# Fitting a nanobody to a charged patch on NinG

How does a binder grip a surface where acidic and basic side chains sit among small hydrophobic patches? Covering the greasy parts also takes water away from nearby charges, which then need new partners. That is the problem at this largely helical site on the Pseudomonas recombination protein NinG. Every structure and binding verdict here comes from computation, with no experiment behind it.

The target sequence: MKRTPLQRKTPLTSGGPRRKRCPECRVMFTPARGSQVVCGEIECAIAYGRSEKGQASAKRALADVGRRDIKVRKEKLKSRADHMKDTQQAFNTWVRARDAELPCVSCSRHHQGKYDAGHYRTVGSNPALRFEPLNCHRQCSPCNTRLSGNIVNYRIELVKRIGAEAVEWLEGPHEAKKYTVDELKTMTAEYRAKTKELKKGEAA

The starting nanobody (VHH): EVQLVESGGGLVQAGGSLRLSCAASGSTFGIIMEGWYRQAPGKQRVVVASITRGGYPEYSNSVKGRFTISRDNAKNTVYLQMNSLKPEDTAVYYCWLYHVFLGSYWGQGTQVTVSS

Modelled complex:
């Protein structure tokens, strides 16, 4: 006849971890950690580590670590692209707030419809000008999405606003610019803060 | 940071003239447009006149031919010469500066009252 393990008569603490039965010695114990499967006895830990269940559990834990490592690497790569998107959104929002008192840069009309942050020199051809405040102005969506962003009228108005020398500088060559994640984070925070400050000033 | 000092408001008879001034100080590099807005009692603030760094003025239709905007680069000061004043020109006039890197700056407002 197999011996029945002794049962301890110890009160359980309310709200604490539930007691578990050790799969090796069958004694009830209170886990020190949620992941603890065996009691604290060294012989039980050794026996569990050699068991089929213990080995399967170790294989699953190693696979989980591997998946976690891959996820971290993907998040770092995605993080730079996501930070670029965040910075572009923050910059574009700031441009629209900065220019809220001005009509569309290219058609000179005040519209009730959607406004964009229209780039004079396109980002595709001129990536160094992506976040250049002189290159981006509030523009109604029809002008921005129409052929060439209404670029002839854009230039005429831009010369009036910023001067011919600044426009010629925009039209010149610009070396490629790569932004680090830290630069993008800094820029995002800066443009969000600038937008917040502009909205406070509008109350006057 | 940019600071503004407005002056020149007051009470004037219809048909009279006033000249407003707005002096800028501080980080004035990057100011590319300057101008005046006004707010009549019970109305929204609206543009009156603006001038670009290149010296190109624009006027609202209600003031064309009567008001002239100008600037003195040496003093960093913009002026609004208001002639042939009408009672409907009565408002608080706000100096406005547009900084391409920092955004808009507003003056404290100057009362202009035109009696009939």
């Amino acid at each position: 006849m197999k011996r029945t393990p002794l049962q301890r008569k110890t009160p359980l603490t309310s709200g604490g971890p539930r007691r578990k039965r050790c799969p090796e010695c069958r004694v009830m114990f209170t886990p020190a950690r949620g992941s603890q499967v065996v009691c604290g006895e060294i012989e039980c830990a050794i026996a569990y580590g050699r068991s089929e269940k213990g080995q399967a559990s170790a294989k699953r834990a190693l696979a989980d670590v591997g998946r976690r490592d891959i996820k971290v690497r993907k998040e770092k790569l995605k993080s730079r692209a996501d930070h670029m998107k965040d910075t572009q959104q923050a910059f574009n929002t700031w441009v629209r707030a900065r220019d809220a008192e001005l009509p569309c840069v290219s058609c000179s009309r005040h519209h009730q419809g959607k406004y964009d942050a229209g780039h004079y020199r396109t980002v595709g051809s001129n990536p160094a000008l992506r976040f250049e405040p002189l290159n981006c102005h509030r523009q109604c969506s029809p002008c921005n999405t129409r052929l060439s962003g209404n670029i002839v009228n854009y230039r005429i108005e831009l010369v009036k606003r910023i001067g011919a020398e600044a426009v010629e500088w925009l039209e010149g060559p610009h070396e490629a610019k790569k932004y680090t994640v830290d630069e993008l984070k800094t820029m995002t925070a800066e443009y969000r803060a600038k937008t917040k400050e502009l909205k406070k000033g509008e109350a006057a | 940071e940019v600071q503004l000092v407005e002056s020149g408001g007051g009470l004037v008879q219809a048909g009279g003239s006033l000249r407003l001034s707005c002096a800028a100080s501080g980080s004035t590099f990057g100011i590319i447009m300057e101008g005046w807005y006004r707010q009549a009692p019970g109305k929204q603030r609206v543009v009156v006149a603006s001038i670009t760094r290149g010296g190109y003025p624009e006027y609202s239709n209600s003031v064309k031919g009567r008001f002239t905007i100008s600037r003195d680069n040496a003093k960093n000061t913009v002026y609004l010469q208001m002639n042939s004043l009408k009672p409907e020109d009565t408002a608080v006039y706000y100096c406005w500066l547009y900084h391409v890197f920092l955004g808009s700056y507003w003056g404290q407002g100057t009362q202009v009252t035109v009696s009939s």

Residues are numbered sequentially along each chain, without an antibody numbering scheme. Each variant is built from and compared with the incumbent, the best design so far.

## The CDR3 and CDR2 footholds

What does Y98V + V100Y do in CDR3? It is predicted to be deleterious. In the starting design, binder Tyr98 hydrogen-bonds to target Arg98 and Asp99 and rests against Leu102, while binder Val100 lies on target Pro133 and Leu134. The variant has no reliable pose, so lost hydrogen bonds and added bulk are only possible explanations.

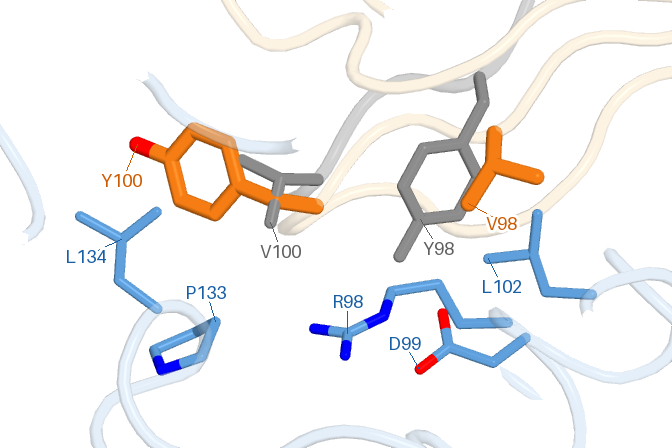
Y98V + V100Y near target Arg98, Asp99, Leu102, Pro133 and Leu134, with old side chains gray, new ones orange and target residues blue. Throughout, dashed lines are the polar contacts of just the one model drawn; only those that persist from model to model count as bonds in the text.

How does T52E + S104E fare? Predicted binding is weaker. Thr52 in CDR2 hydrogen-bonds to the backbone of target Lys160, while Ser104 in CDR3 only grazes the target. Glutamate cannot donate a hydrogen bond as threonine does, which may matter, but the variant cannot be placed with confidence.

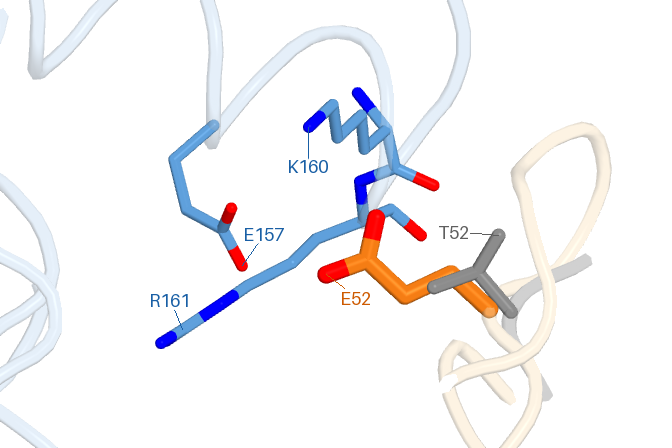
T52E, overlaid on the earlier pose, beside target Glu157, Lys160 and Arg161.

What about G54S in CDR2? It is expected to help, and it is carried forward. Binder Gly54 hardly reaches target Lys160, whereas serine packs against it and hydrogen-bonds to the backbones of Val159 and Lys160. A small polar residue seems well suited to this exposed stretch of main chain.

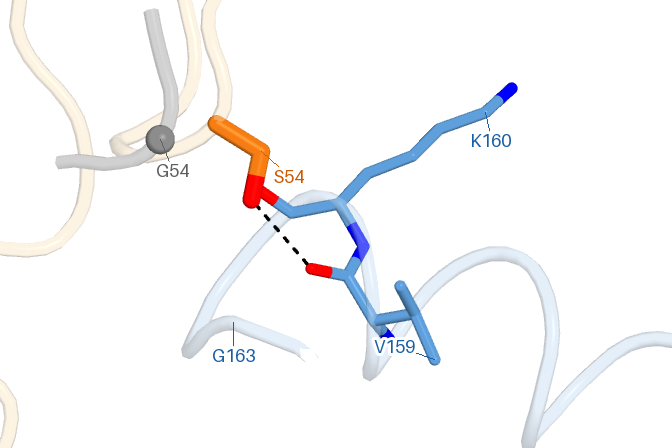
G54S with target Val159, Lys160 and Gly163.

## Around target Pro133 and Glu157

Where does E58R + F101L lead? This variant is expected to be a far weaker binder. Glu58 in CDR2 sits near the like-charged target Glu157, and Phe101 in CDR3 covers target Pro133 and Leu134. Arginine looks complementary on paper, yet no dependable pose emerges. Its length or the loss of the aromatic ring could be responsible.

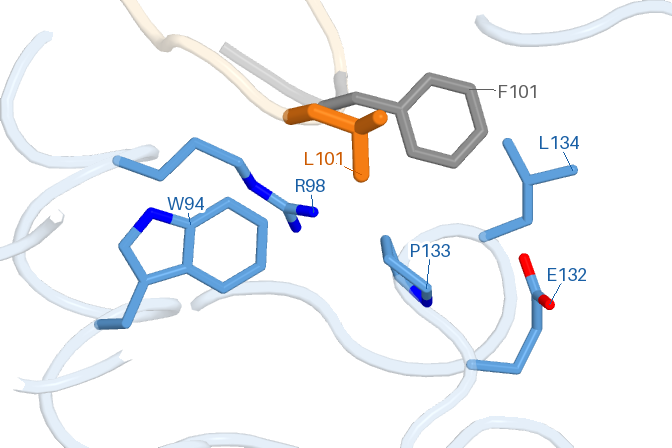
F101L, superimposed on the earlier pose, near target Trp94, Pro133 and Leu134.

And V100I + F101Y? Predicted binding is stronger, making this the incumbent. Binder Ile100 keeps valine's backbone hydrogen bond to target Arg98, and binder Tyr101 keeps a ring on target Pro133. Both positions lose their packing on Leu134, so the contacts do not explain the gain.

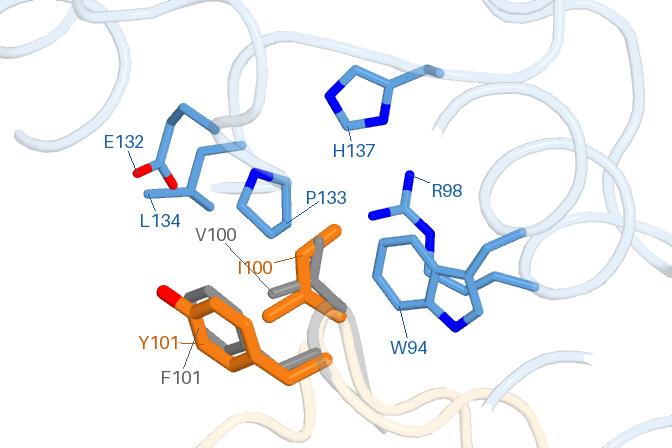
V100I + F101Y among target Arg98, Pro133 and Leu134.

What follows from I32V + I100G? The pair is expected to hurt badly. In CDR1, Val32 still packs against target Arg161 and adds Ile162, and binder Gly100 retains the backbone bond to target Arg98. Binder Tyr101 even gains contacts with target Glu132 and Leu134. However, binder Met33 leaves target Arg161, and framework Tyr37 loses its bond to the backbone of target Glu101. Glycine may also loosen CDR3, though its effect is not isolated.

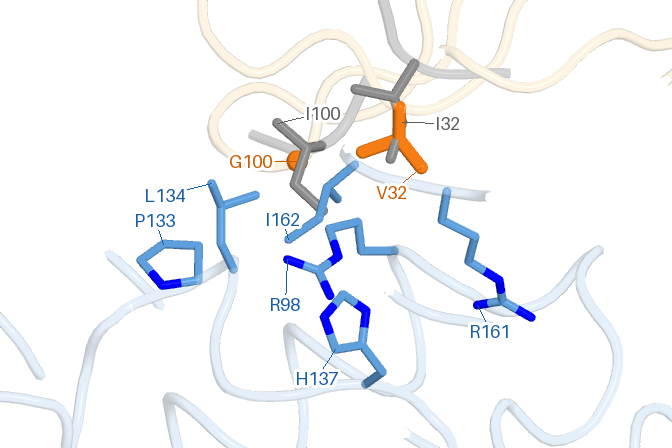
I32V + I100G with target Arg98, Pro133, Leu134, Arg161 and Ile162.

How does E58H do alone? It is predicted to be deleterious. Histidine removes the binder's negative charge beside target Glu157, but finds no steady contact, and the pose shifts. Relieving an apparent repulsion need not improve the interface as a whole.

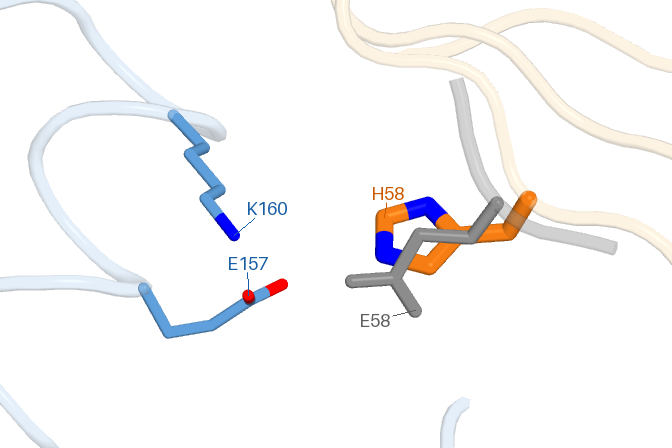
E58H near target Glu157 and Lys160.

## The flanks of the binding loops

What is the effect of R53S in CDR2? It is predicted to be neutral, so the incumbent stays. Binder Arg53 has no stable partner and serine merely brushes target Arg161, leaving little to gain or lose.

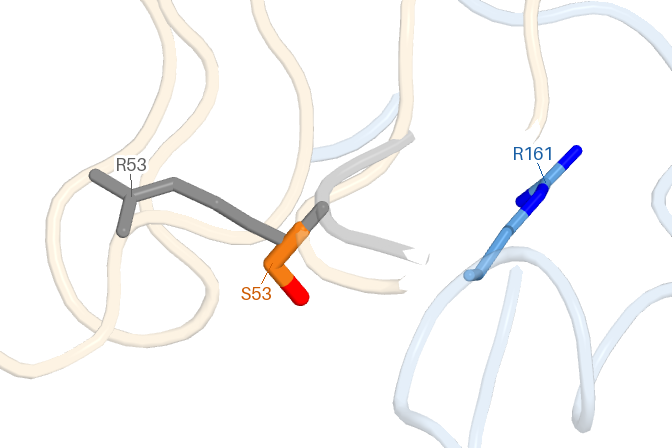
R53S beside target Arg161.

What comes of Y56W + S104K? Predicted binding is weaker. Either ring at binder position 56 lies against target Lys160. Binder Lys104 trades serine's hydrogen bond to target Glu101 for salt bridges with Glu101 and Glu202, plus packing on Leu198. But the pose moves, and binder Met33, Tyr37 and Thr52 lose contacts while others form. Those losses may outweigh the new charge pairs.

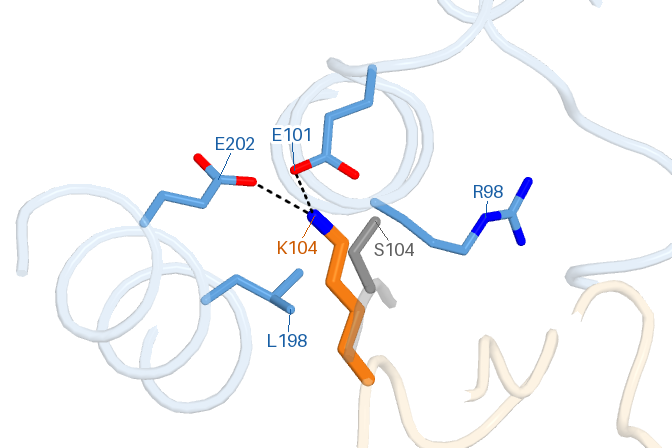
S104K with target Arg98, Glu101, Leu198 and Glu202.

## CDR3 against target Arg98

How does I32T + Y98E turn out? It is predicted to be strongly deleterious, with no trustworthy pose. Threonine shortens the binder side chain that rests on target Arg161. Glutamate replaces the tyrosine bonded to target Arg98 and Asp99, and could be repelled by that aspartate. Either substitution might be responsible.

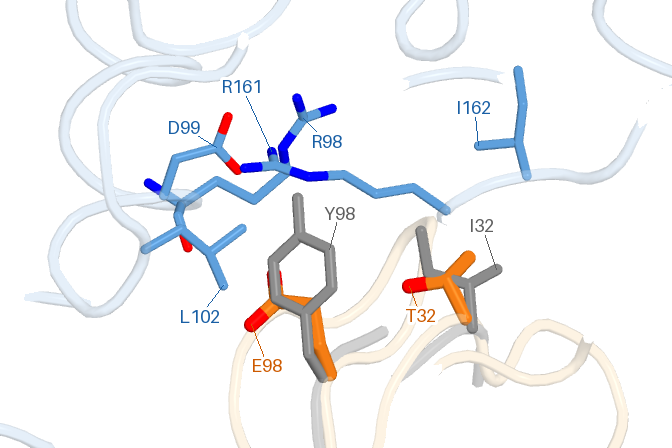
I32T + Y98E, laid onto the earlier pose, near target Arg98, Asp99, Leu102 and Arg161.

What about Y98W + G103E? Predicted binding is far weaker, and again the placement is uncertain. Tryptophan lacks the hydroxyl of binder Tyr98 and needs more room. Glutamate adds bulk and charge where binder Gly103 just skims target Arg98 and Leu198. Crowding is plausible at either position.

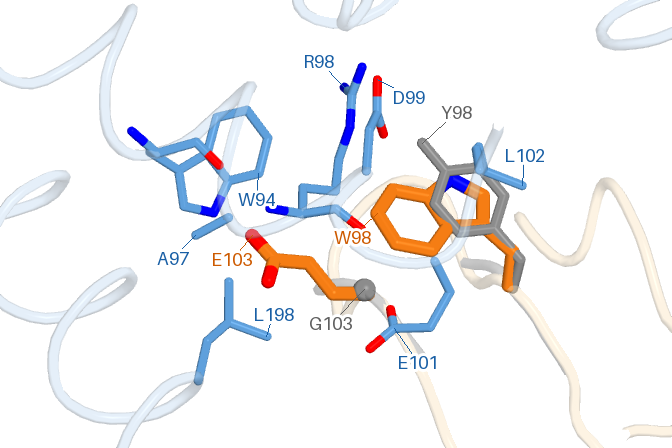
Y98W + G103E, overlaid on the earlier pose, with target Arg98, Asp99, Leu102 and Leu198.

What does H99D do? It is expected to help, and it joins the incumbent. Histidine and aspartate both make only glancing contact with target Arg98, but neighboring binder Ile100 now packs against that arginine. Longer-range attraction or a subtle loop adjustment could account for the benefit.

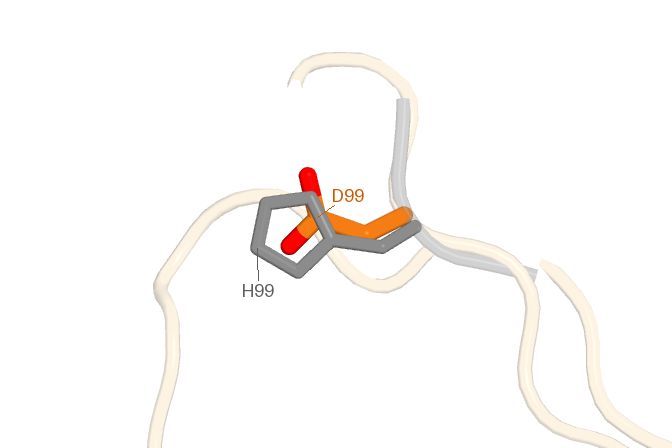
H99D on the binder, with no target residue near enough to draw.

How does Y98N + Y101R fare? The variant is expected to be a stronger binder, and both substitutions are kept. Binder Asn98 gives up tyrosine's bond to target Asp99, but hydrogen-bonds to the backbone of target Arg98 and still packs on Leu102. Binder Arg101 exchanges ring packing on target Pro133 for light contact with Trp94, Arg98 and Pro133. Elsewhere, framework Val47 meets target His110, binder Arg53 meets target Ile162, and binder Ser54 regains its bond to target Val159. The gain may reflect better overall seating, and neither substitution can be credited alone.

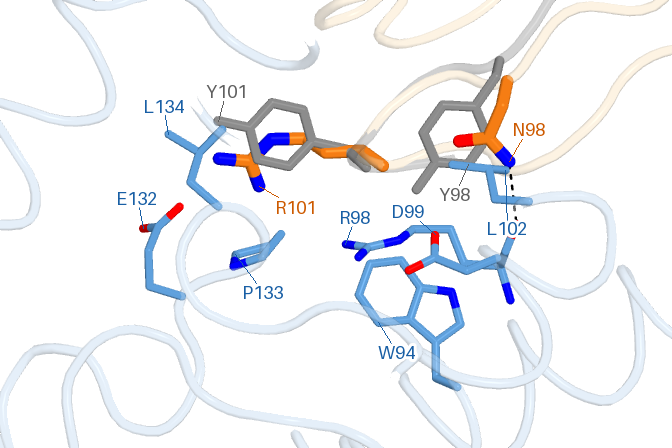
Y98N + Y101R among target Trp94, Arg98, Asp99, Leu102 and Pro133.

## The edges near target Ile162 and Lys194

What does R53S do in this new setting? Predicted binding is about the same, and arginine stays. Serine replaces packing on target Ile162 with a hydrogen bond to the backbone of Arg161, apparently an even trade.

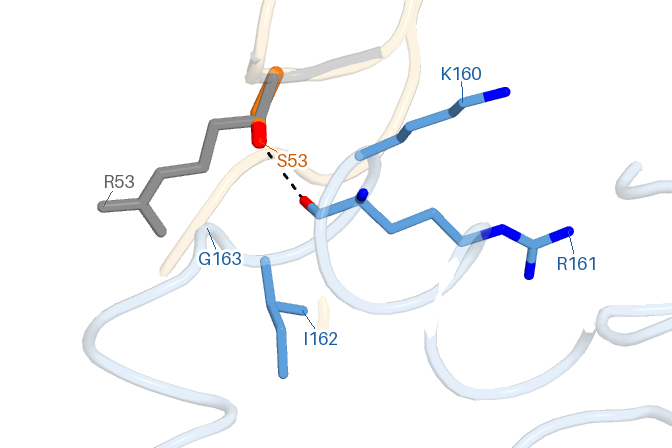
R53S with target Lys160, Arg161, Ile162 and Gly163.

And the charge reversal R101E? It is predicted to be neutral and is not adopted. Where arginine makes only light contact, the binder's glutamate packs on target Pro133 and forms a salt bridge with Lys194. The cost of shedding water may offset that pairing.

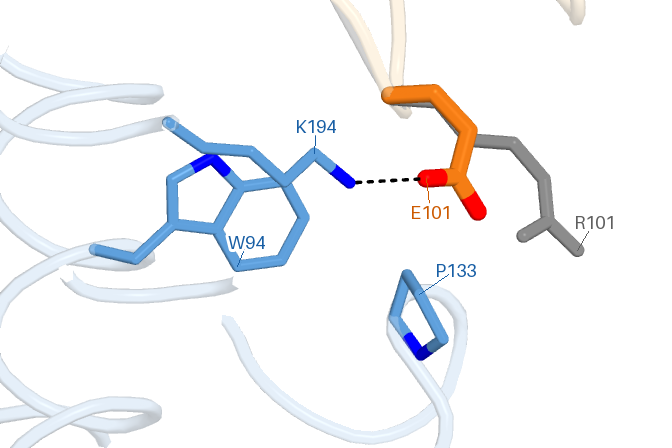
R101E near target Trp94, Pro133 and Lys194.

## The whole interface

The best design carries G54S + Y98N + H99D + V100I + F101R. Its predicted binding is far stronger than that of the start, and its interface is modelled with confidence.

Its sequence: EVQLVESGGGLVQAGGSLRLSCAASGSTFGIIMEGWYRQAPGKQRVVVASITRSGYPEYSNSVKGRFTISRDNAKNTVYLQMNSLKPEDTAVYYCWLNDIRLGSYWGQGTQVTVSS

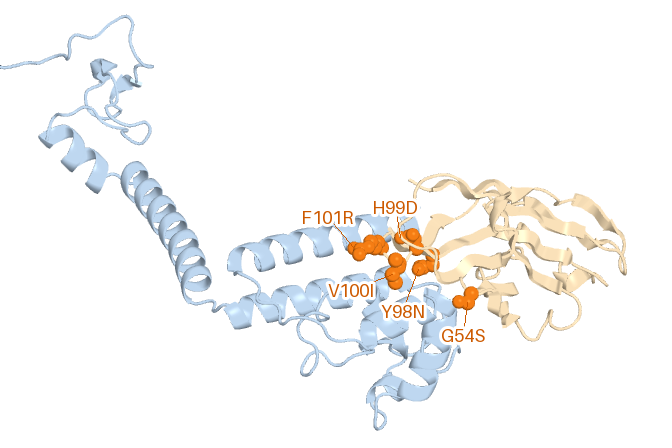
The final complex, with the target pale blue, the binder pale orange and side chains that differ from the start as orange spheres.

The predictions favor a binder that hydrogen-bonds to NinG's backbone and packs closely around those bonds. Small polar Thr52 and Ser54 hold the main chain around target Lys160, binder Asn98 reaches that of target Arg98, and framework Tyr37 reaches that of target Glu101. Binder Ser104 also bonds to that glutamate. Hydrophobic Ile32, Met33 and Trp96 on the binder gather around target Leu102, while binder Tyr56 and Trp106 lay their rings on target Lys160 and Glu101, respectively.

In CDR3, the predictions prefer aspartate to histidine at position 99 and are consistent with a branched hydrophobic residue at 100, facing target Pro133 and Leu134. Binder position 53 accepts arginine or serine, and 101 accepts either charge. The predictions disfavor histidine at 58. They also caution against glycine or tyrosine at 100, charged residues at 104, and valine, glutamate or tryptophan at 98, although each of those appears only alongside another substitution. On this charged surface, a new salt bridge alone is no guarantee of stronger predicted binding.